The target was cytochrome P460 from Pseudomonadota, and the binder was a small helical protein of 69 residues.

Target sequence: MKKSFLLFTFLLLSASLPQAEEAKVAVGNNGIAIPEGYKNFRLIGVSQRSDDQTLRAILGNDVAAEAARSGKTNPWPNGTILAKLGWKQKPSDKFPAATIPGDFTRADFMIKDSVKYASTGGWGWGRWIGMELKPYDKPDFAQECIACHSIVKDQDLEFTRPVKLP

Starting binder sequence: SYIEQIVAILEKLGEKGDYERAMKVRQAVRRSSDNSDLIAGAYLALQAGDEDAFYKLADVIIRRDERSQ

Folding the sequences together gives this model.
């Protein structure tokens, strides 16, 4: 009776332990966390860079996707999150004429908040490297991003032109 | 290509007589492979005739290298 009660109590305590989650992705030293749910974002665009042989998927949250569909991306509305996911390209094993994603390179994020990010063009800029999503903690990262993206300041600092869907 | 982009940037700086900036950019790209986006951006600025962006990106490349030394 007492031994069975202790065994039953021990099993209940074991059942209450949460399953281990994947390790949390570190917040960048600029205070930007990788956006929650980015793996479920919607397609905004795709691109290939021939200078570094990479493939990219540009994904957007619901705010971004609606803005893209309505053509209201200059400026992108506050709450827009764009995720640019990159891979080294490789030929498909089963269809060698197809070029497909190989090794994941990095995730780049642009987060629109015209008040919070006024000092960086209305955008928060984040980068995480590799499958482990190590934050890219260069001290002038936002300035580097803006220096290049200023070339498209007439497109709200965003190179991506959303794909047209039928 | 990446190499063609570097050559074009260095040639542009040489045409302007800016040999110090050209040497510093060349040195920076020798020391680190982490400049590919900045090089692509500077090359794009060059093609677009955007001198402000071109020199800003060249200077970012140089300053990043100098901080690493």
């Amino acid at each position: 009776m007492k031994k069975s009660f202790l065994l039953f109590t021990f099993l209940l305590l074991s059942a209450s332990l949460p399953q281990a989650e994947e390790a949390k992705v570190a917040v960048g030293n600029n205070g930007i966390a990788i956006p929650e749910g980015y793996k479920n974002f919607r397609l905004i665009g795709v691109s290939q860079r021939s200078d570094d042989q990479t493939l990219r998927a540009i994904l957007g949250n619901d705010v971004a996707a609606e803005a893209a569909r309505s053509g209201k991306t200059n400026p992108w509305p506050n709450g827009t999150i764009l995720a640019k996911l990159g891979w080294k390209q490789k030929p498909s094993d089963k269809f060698p004429a197809a070029t497909i994603p190989g090794d994941f390179t990095r995730a780049d994020f642009m987060i629109k908040d015209s008040v919070k990010y006024a000092s960086t063009g209305g955008w928060g800029w984040g980068r995480w490297i590799g499958m482990e999503l190590k934050p890219y903690d260069k001290p002038d990262f936002a300035q580097e991003c803006i220096a290049c993206h200023s070339i498209v300041k007439d497109q709200d600092l965003e190179f991506t032109r959303p794909v047209k869907l039928p | 290509s990446y190499i063609e982009q570097i050559v074009a940037i260095l040639e542009k700086l040489g045409e302007k007589g800016d040999y110090e900036r050209a040497m510093k950019v060349r040195q920076a790209v020798r020391r680190s492979s982490d400049n590919s986006d900045l090089i692509a951006g500077a090359y794009l600025a060059l093609q677009a005739g955007d001198e402000d962006a071109f020199y800003k990106l060249a200077d970012v490349i140089i300053r990043r290298d100098e901080r690493s030394q």

Structures and outcomes alike were computed, not measured: each mutation was judged by the modelled complex and the score of its interface.

### Trial 1: L38M + A45V + L57M

All three mutations exchanged one hydrophobic side chain for another on the binder's helices 3 and 4. In the baseline, Leu38 only grazed the target's Glu144, Ala45 packed against its Ile151, and Leu57 lay on Ala147 and Cys148 of a target helix. The triple mutant was far inferior by the score. No reliable placement on the target emerged, so its new contacts could not be read. Since polarity hardly changed, altered side-chain size and shape may have been the trouble, but the trial could not say at which position.

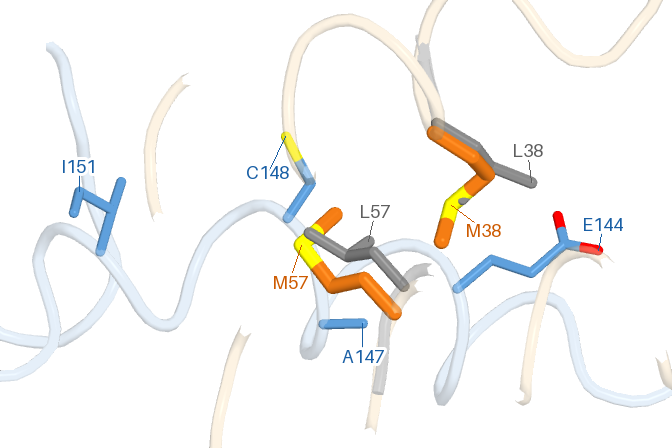
L57M and L38M near the target's Glu144, Ala147, Cys148 and Ile151, with the old side chains in gray, the new ones in orange and the target's residues in blue. The close-ups each come from a single predicted structure, whose polar contacts are dashed; the text goes by what most predictions agree on, which may be fewer bonds.

### Trial 2: L38I + L44W + R64Y

Leu38 was mutated again, this time to Ile. Leu44, on helix 3, had packed against the target's Ile151 and Phe159. Arg64, on helix 4, had hydrogen-bonded to Tyr136 and formed a salt bridge with Glu144. By the score this variant, too, was far inferior to the baseline, and the model did not settle on a trustworthy pose. R64Y removed the positive charge that had faced Glu144, a likely cost, though the much bulkier Trp44 could have contributed as much.

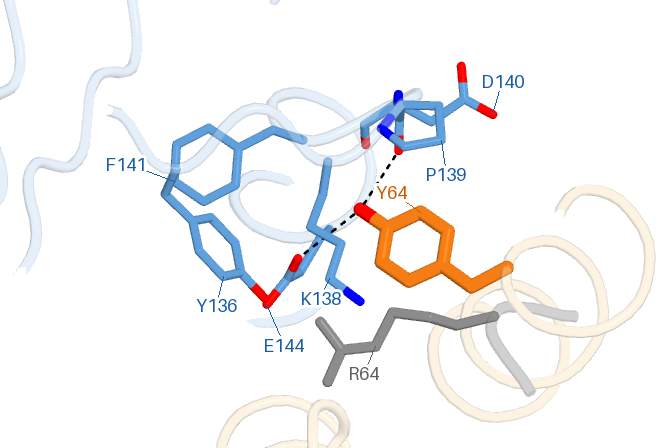
R64Y beside the target's Tyr136, Lys138, Pro139, Asp140, Phe141 and Glu144.

### Trial 3: E15G + L57I + R67Y

Glu15, on helix 1, had no lasting contact with the target. Leu57 packed on Ala147 and Cys148, and Arg67, near the end of helix 4, held a salt bridge with the target's Asp140. The combination proved superior by the score, and all three mutations were carried into the baseline. Ile57 kept the packing of Leu57, while Tyr67 lay only lightly against Pro139 and Asp140. The salt bridge was therefore lost without a net penalty. The contacts do not explain the gain, nor can it be assigned to any one mutation.

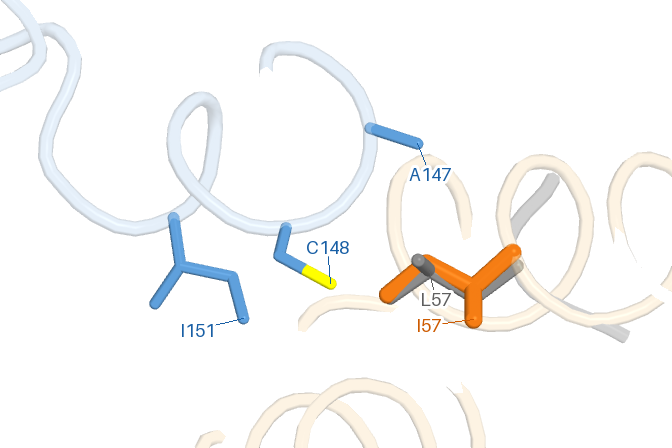
L57I against the target's Ala147, Cys148 and Ile151.

### Trial 4: Y2R + I3L + K56L

None of these three residues touched the target steadily in the new baseline. Tyr2 and Ile3 sit at the start of helix 1, and Lys56 is on helix 4. The variant scored far below the baseline, again without a dependable pose. With no baseline contacts to lose and no new ones to read, the interface offers no explanation. An effect on the binder's own fold is possible but was not shown.

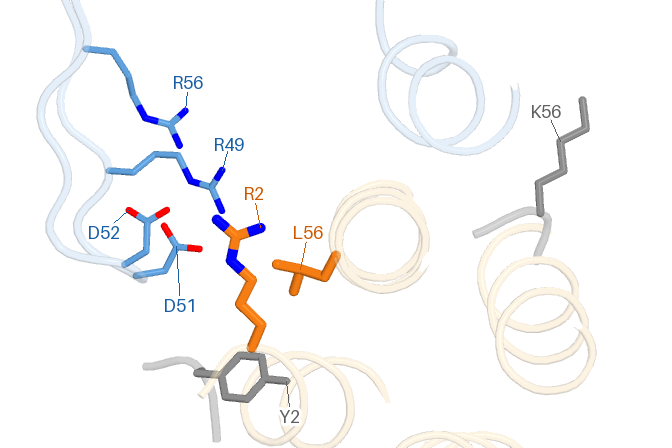
K56L and Y2R, with the variant laid onto the earlier design's pose, near the target's Arg49, Asp51, Asp52 and Arg56.

### Trial 5: Q5E + G49K + Y55K

Gln5, on helix 1, lightly touched the target's Asp51. Gly49, in a loop, and Tyr55, on helix 4, made no steady contact. Far inferior was the verdict of the score. Glu5 no longer reached the target, and neither new lysine found a partner there. The binder's Asp34 also lost its packing against Tyr136. Placing a negative Glu near the negative Asp51 probably worked against this edge of the interface, although the two lysines remain possible causes.

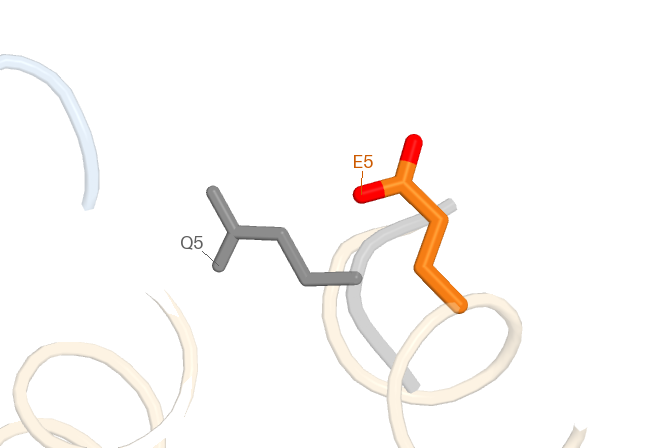
Q5E, with the old binder laid onto the new pose and no target residue close enough to be drawn.

### Trial 6: Y2R + Q5M + V60A

Y2R returned in new company. Tyr2 still had no steady contact, Gln5 grazed Asp51, and Val60, on helix 4, packed on the target's Glu144. This combination was superior by the score, so Arg2, Met5 and Ala60 joined the baseline. Met5 now packed on Asp51, Arg2 brushed the same residue, and Tyr67 settled against Asp140. Ala60 touched Glu144 only lightly, and Arg64 packed on it less. Arg2 placed a positive charge near Asp51, which may have helped. Its presence here also shows that Y2R was not harmful in every setting, whatever sank trial 4.

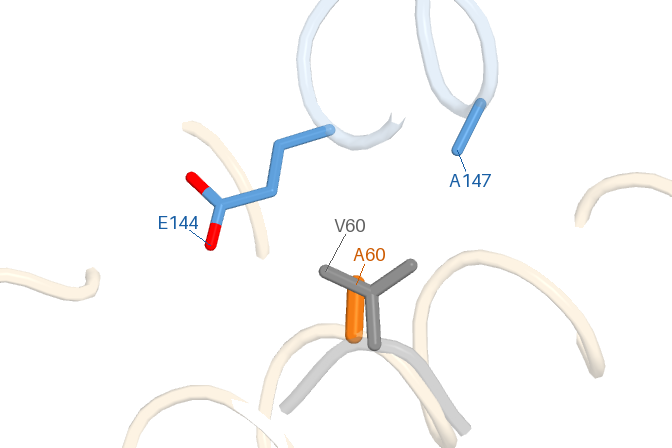
V60A near the target's Glu144 and Ala147.

### Trial 7: A53S + R63K + Y67R

Ala53, on helix 4, lightly touched the target's Ala147, Ser150 and Ile151. Arg63 held a salt bridge with Asp140, while Tyr67 packed on Pro139 and Asp140 and hydrogen-bonded to the latter. The variant came out far inferior by the score, even though the model kept most of these contacts. Lys63 retained its salt bridge, Arg67 gained one, and Ser53 stayed where Ala53 had been. An extra charge pair at Asp140 evidently did not ensure a better score; the contacts do not reveal why.

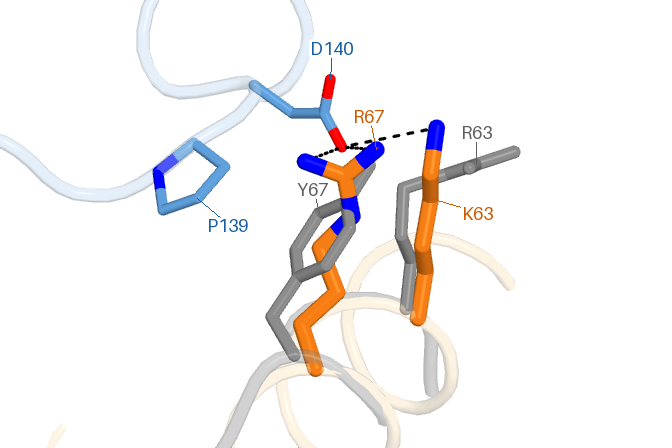
Y67R and R63K around the target's Pro139 and Asp140.

### Trial 8: L38V + I57M + R64Q

Leu38 now packed on Glu144, Ile57 covered Ala147 and Cys148, and Arg64 paired with Glu144 while hydrogen-bonding to Tyr136. The result was inferior by the score, though not drastically so. Met57 kept its packing, but Val38 merely grazed Glu144. Gln64 lost the salt bridge and only skimmed Tyr136 and Lys138. Elsewhere, Leu44 and Ala45 came away from Ile151, and Asp34 lost its hydrogen bond to Tyr136. Neutral Gln could not replace Arg's charge opposite Glu144, a plausible part of the loss.

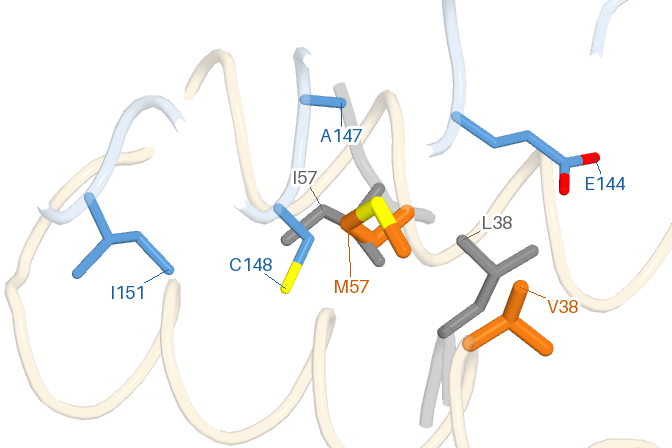
I57M and L38V near the target's Glu144, Ala147, Cys148 and Ile151.

### Trial 9: D50N + A53S + Y67R

Asp50, in the loop before helix 4, lightly touched the target's Ser150 and Ile151, as did Ala53, which also reached Ala147. Tyr67 packed on Pro139 and hydrogen-bonded to Asp140. By the score the trio was inferior, by a plain margin. Asn50 behaved much like Asp50, Ser53 formed a hydrogen bond to Ser150, and Arg67 formed a salt bridge with Asp140. The added polar contacts brought no net benefit, and the model gives no clear reason.

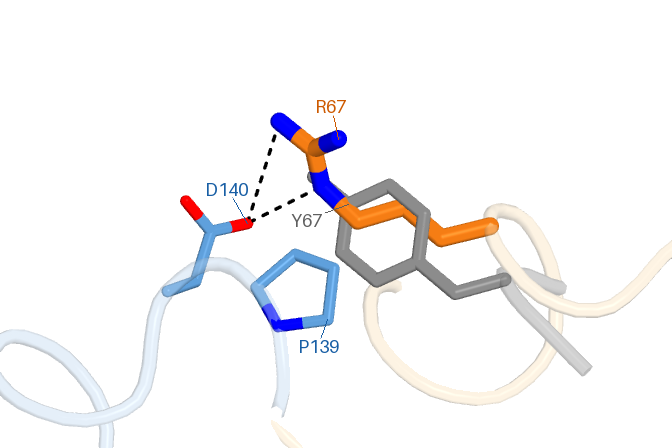
Y67R at the target's Pro139 and Asp140.

### Trial 10: D34F + R63K + R64I

Asp34, in the loop before helix 3, both hydrogen-bonded to and packed on Tyr136. Arg63 paired with Asp140, and Arg64 linked Tyr136 and Glu144. The variant was far inferior by the score. Phe34 lost steady contact with the target, while Lys63 kept its salt bridge. Ile64 still packed on Glu144, but without a charge to offer it, and Tyr67 shifted from Asp140 to Lys138. Losing the polar partners of Tyr136 and Glu144 together probably weakened the predicted interface.

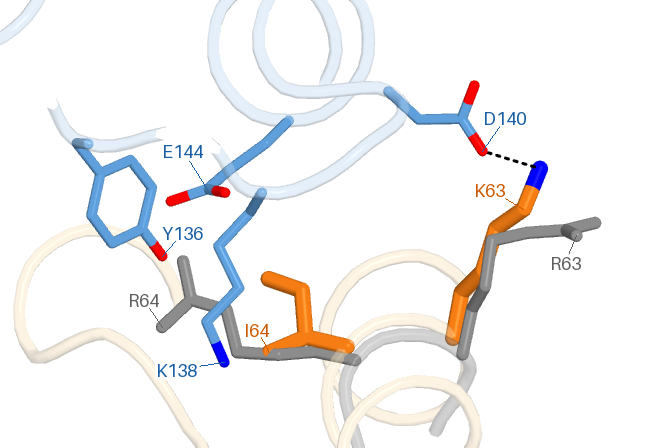
R64I and R63K near the target's Tyr136, Lys138, Asp140 and Glu144.

### Trial 11: D34F + D50N + A60P

D34F was tried again, beside D50N at the loop position that grazed Ser150 and Ile151. The third mutation placed Pro at Ala60, which lightly touched Glu144 from within helix 4. Far inferior by the score, the variant had no reliable pose. Proline commonly disrupts the interior of a helix, so A60P is a reasonable suspect, but D34F also removed a polar contact with Tyr136.

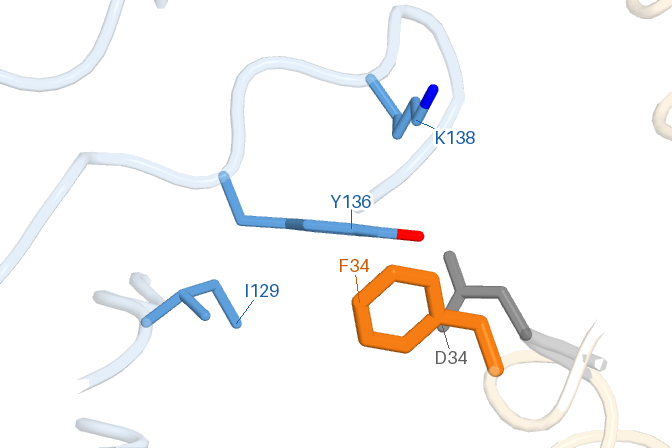
D34F near the target's Ile129, Tyr136 and Lys138.

### Trial 12: L44S + A53S + Y67E

Leu44 packed on Ile151 and Phe159, Ala53 skimmed Ala147, Ser150 and Ile151, and Tyr67 engaged Pro139 and Asp140. The score placed this variant far below the baseline, and its pose could not be trusted. Two mismatches are likely: small, polar Ser offered little to the hydrophobic pair at position 44, and Glu67 set a negative charge near Asp140.

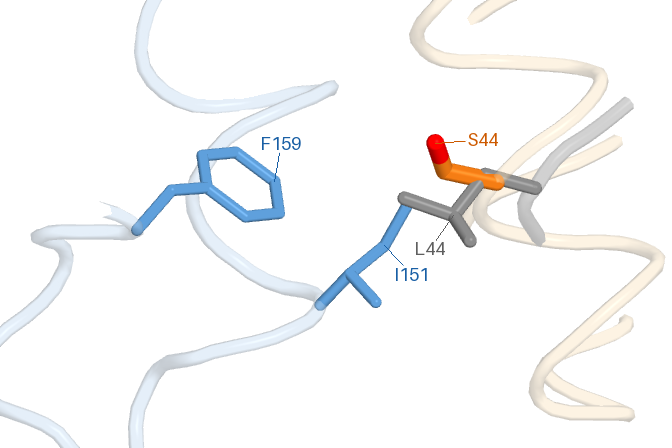
L44S, with the variant laid onto the earlier design's pose, near the target's Ile151 and Phe159.

### Trial 13: M5Q + A45K + Y67Q

M5Q restored the starting residue at a position where Met packed on Asp51. Ala45 lay against Ile151, and Tyr67 packed on Pro139 and Asp140 while hydrogen-bonding to Asp140. Once more the score was far inferior and no confident placement resulted. A long, charged Lys suits hydrophobic Ile151 poorly, which may have mattered, but the three effects were not separated.

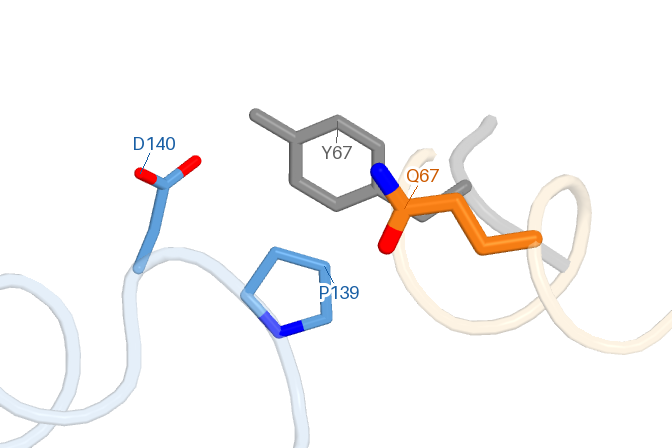
Y67Q near the target's Pro139 and Asp140.

### Trial 14: D37E + G41A + L44M

Asp37, on helix 3, formed salt bridges with three target arginines, Arg49, Arg106 and Arg127, despite lying near the like-charged Asp52. One turn on, Gly41 grazed Cys148 and Ile151, and Leu44 packed on Ile151 and Phe159. The combination was far inferior by the score, with no dependable pose. All three changes were chemically mild, and D37E even preserved the charge. Size may therefore have mattered at one or more of these positions.

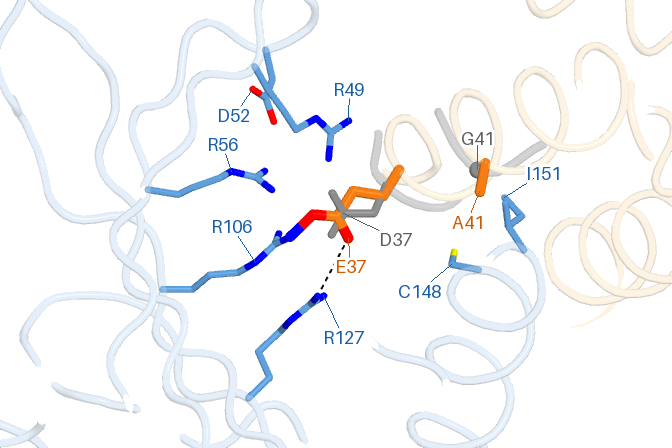
D37E and G41A near the target's Arg49, Asp52, Arg56, Arg106, Arg127, Cys148 and Ile151.

### Trial 15: A40D + A45L + D50N

Ala40, on helix 3, lightly touched Arg49 and Asp51. Ala45 packed on Ile151, and Asp50 brushed Ser150 and Ile151. This variant also fell far short of the baseline by the score and lacked a trustworthy pose. Leu45 was hydrophobic but larger than Ala, so crowding is one possibility; Asp40 near Asp51 is another.

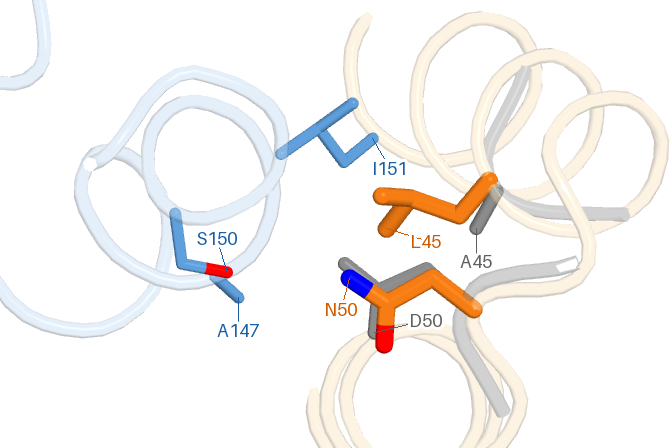
A45L and D50N, with the variant laid onto the earlier design's pose, near the target's Ala147, Ser150 and Ile151.

### Trial 16: L38V + L44F + A53V

Leu38 packed on Glu144, Leu44 on Ile151 and Phe159, and Ala53 sat lightly against Ala147, Ser150 and Ile151. Far inferior by the score, the trio yielded no confident pose. Every replacement was hydrophobic, so lost greasiness is an unlikely cause. Changed size is a likelier one, with Phe44 and Val53 both bulkier than the residues they replaced.

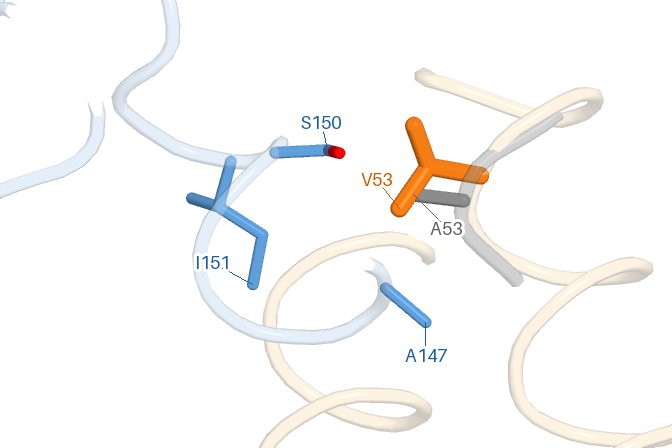
A53V near the target's Ala147, Ser150 and Ile151.

### Trial 17: D34E + R64K + Y67R

Asp34 contacted Tyr136, Arg64 joined Tyr136 to Glu144, and Tyr67 held Pro139 and Asp140. The score was far inferior, though much of the interface survived. Lys64 kept both the hydrogen bond and the salt bridge, and Arg67 paired with Asp140. Glu34, however, left Tyr136 and merely grazed Lys138. The longer acid may have fitted this spot poorly, but that loss alone need not account for the whole drop.

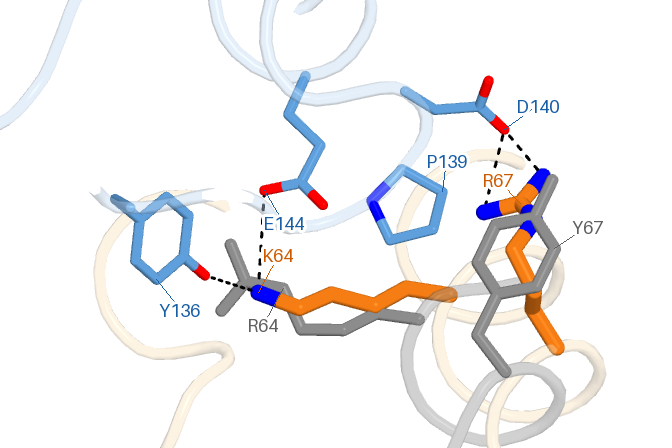
Y67R and R64K near the target's Tyr136, Pro139, Asp140 and Glu144.

### Trial 18: D37S + L44A + A45T

Asp37 bridged the three arginines, Leu44 covered Ile151 and Phe159, and Ala45 packed on Ile151. By the score, the variant was far inferior. Ser37 kept hydrogen bonds to Arg49 and Arg106 but no salt bridge, Ala44 only grazed Ile151, and Thr45 still packed there. Asp34 also lost its hydrogen bond to Tyr136. A lost negative charge and a shortened hydrophobic side chain together offer a plausible explanation.

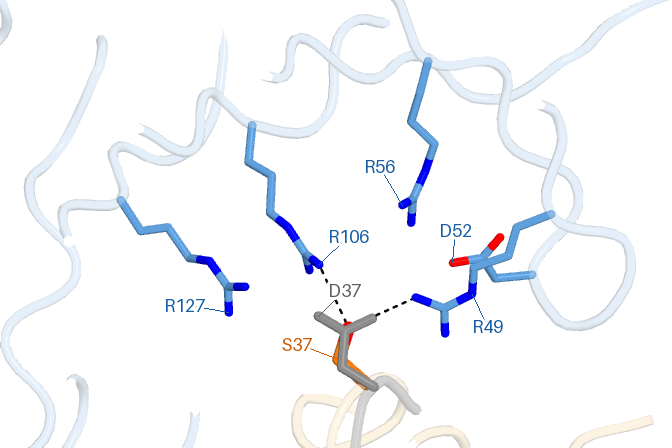
D37S near the target's Arg49, Asp52, Arg56, Arg106 and Arg127.

### The final design and what this target wants

The best design was the baseline set in trial 6, carrying Y2R, Q5M, E15G, L57I, V60A and R67Y. It was far superior to the starting design by the score, with a confidently predicted interface.

Final binder sequence: SRIEMIVAILEKLGGKGDYERAMKVRQAVRRSSDNSDLIAGAYLALQAGDEDAFYKIADAIIRRDEYSQ

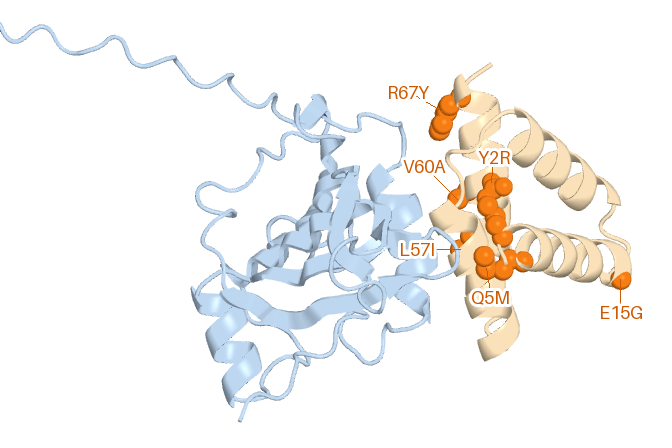
The whole final complex, with the target in pale blue, the binder in pale orange and the side chains that differ from the start as orange spheres.

The predictions favored a binder that matched charge at the rim and fitted closely over a hydrophobic patch. Asp37 faced the arginine cluster of Arg49, Arg106 and Arg127; neither Glu nor Ser did better in combination. Arg64 served Glu144 and Tyr136, and Tyr, Gln, Ile and Lys all appeared in inferior variants. Asp34 suited Tyr136 better than Phe or Glu appeared to.

Over Ile151 and Phe159, the predictions favored Leu44; larger, smaller and polar substitutes all came in losing combinations. Ala45 was likewise best left small, and Ile57 served well over Ala147 and Cys148. Near Asp51, Met5 accompanied a gain, whereas Gln and Glu appeared in losing variants. At position 67, Tyr was favored beside Pro139 and Asp140, even over Arg, which could form a salt bridge.

The advice is to avoid adding acids near Asp51 or Asp140, stripping charge from positions 37 and 64, or resizing the residues that cover Ile151. Because mutations were always tested in threes, these remain leanings at each position, not isolated effects.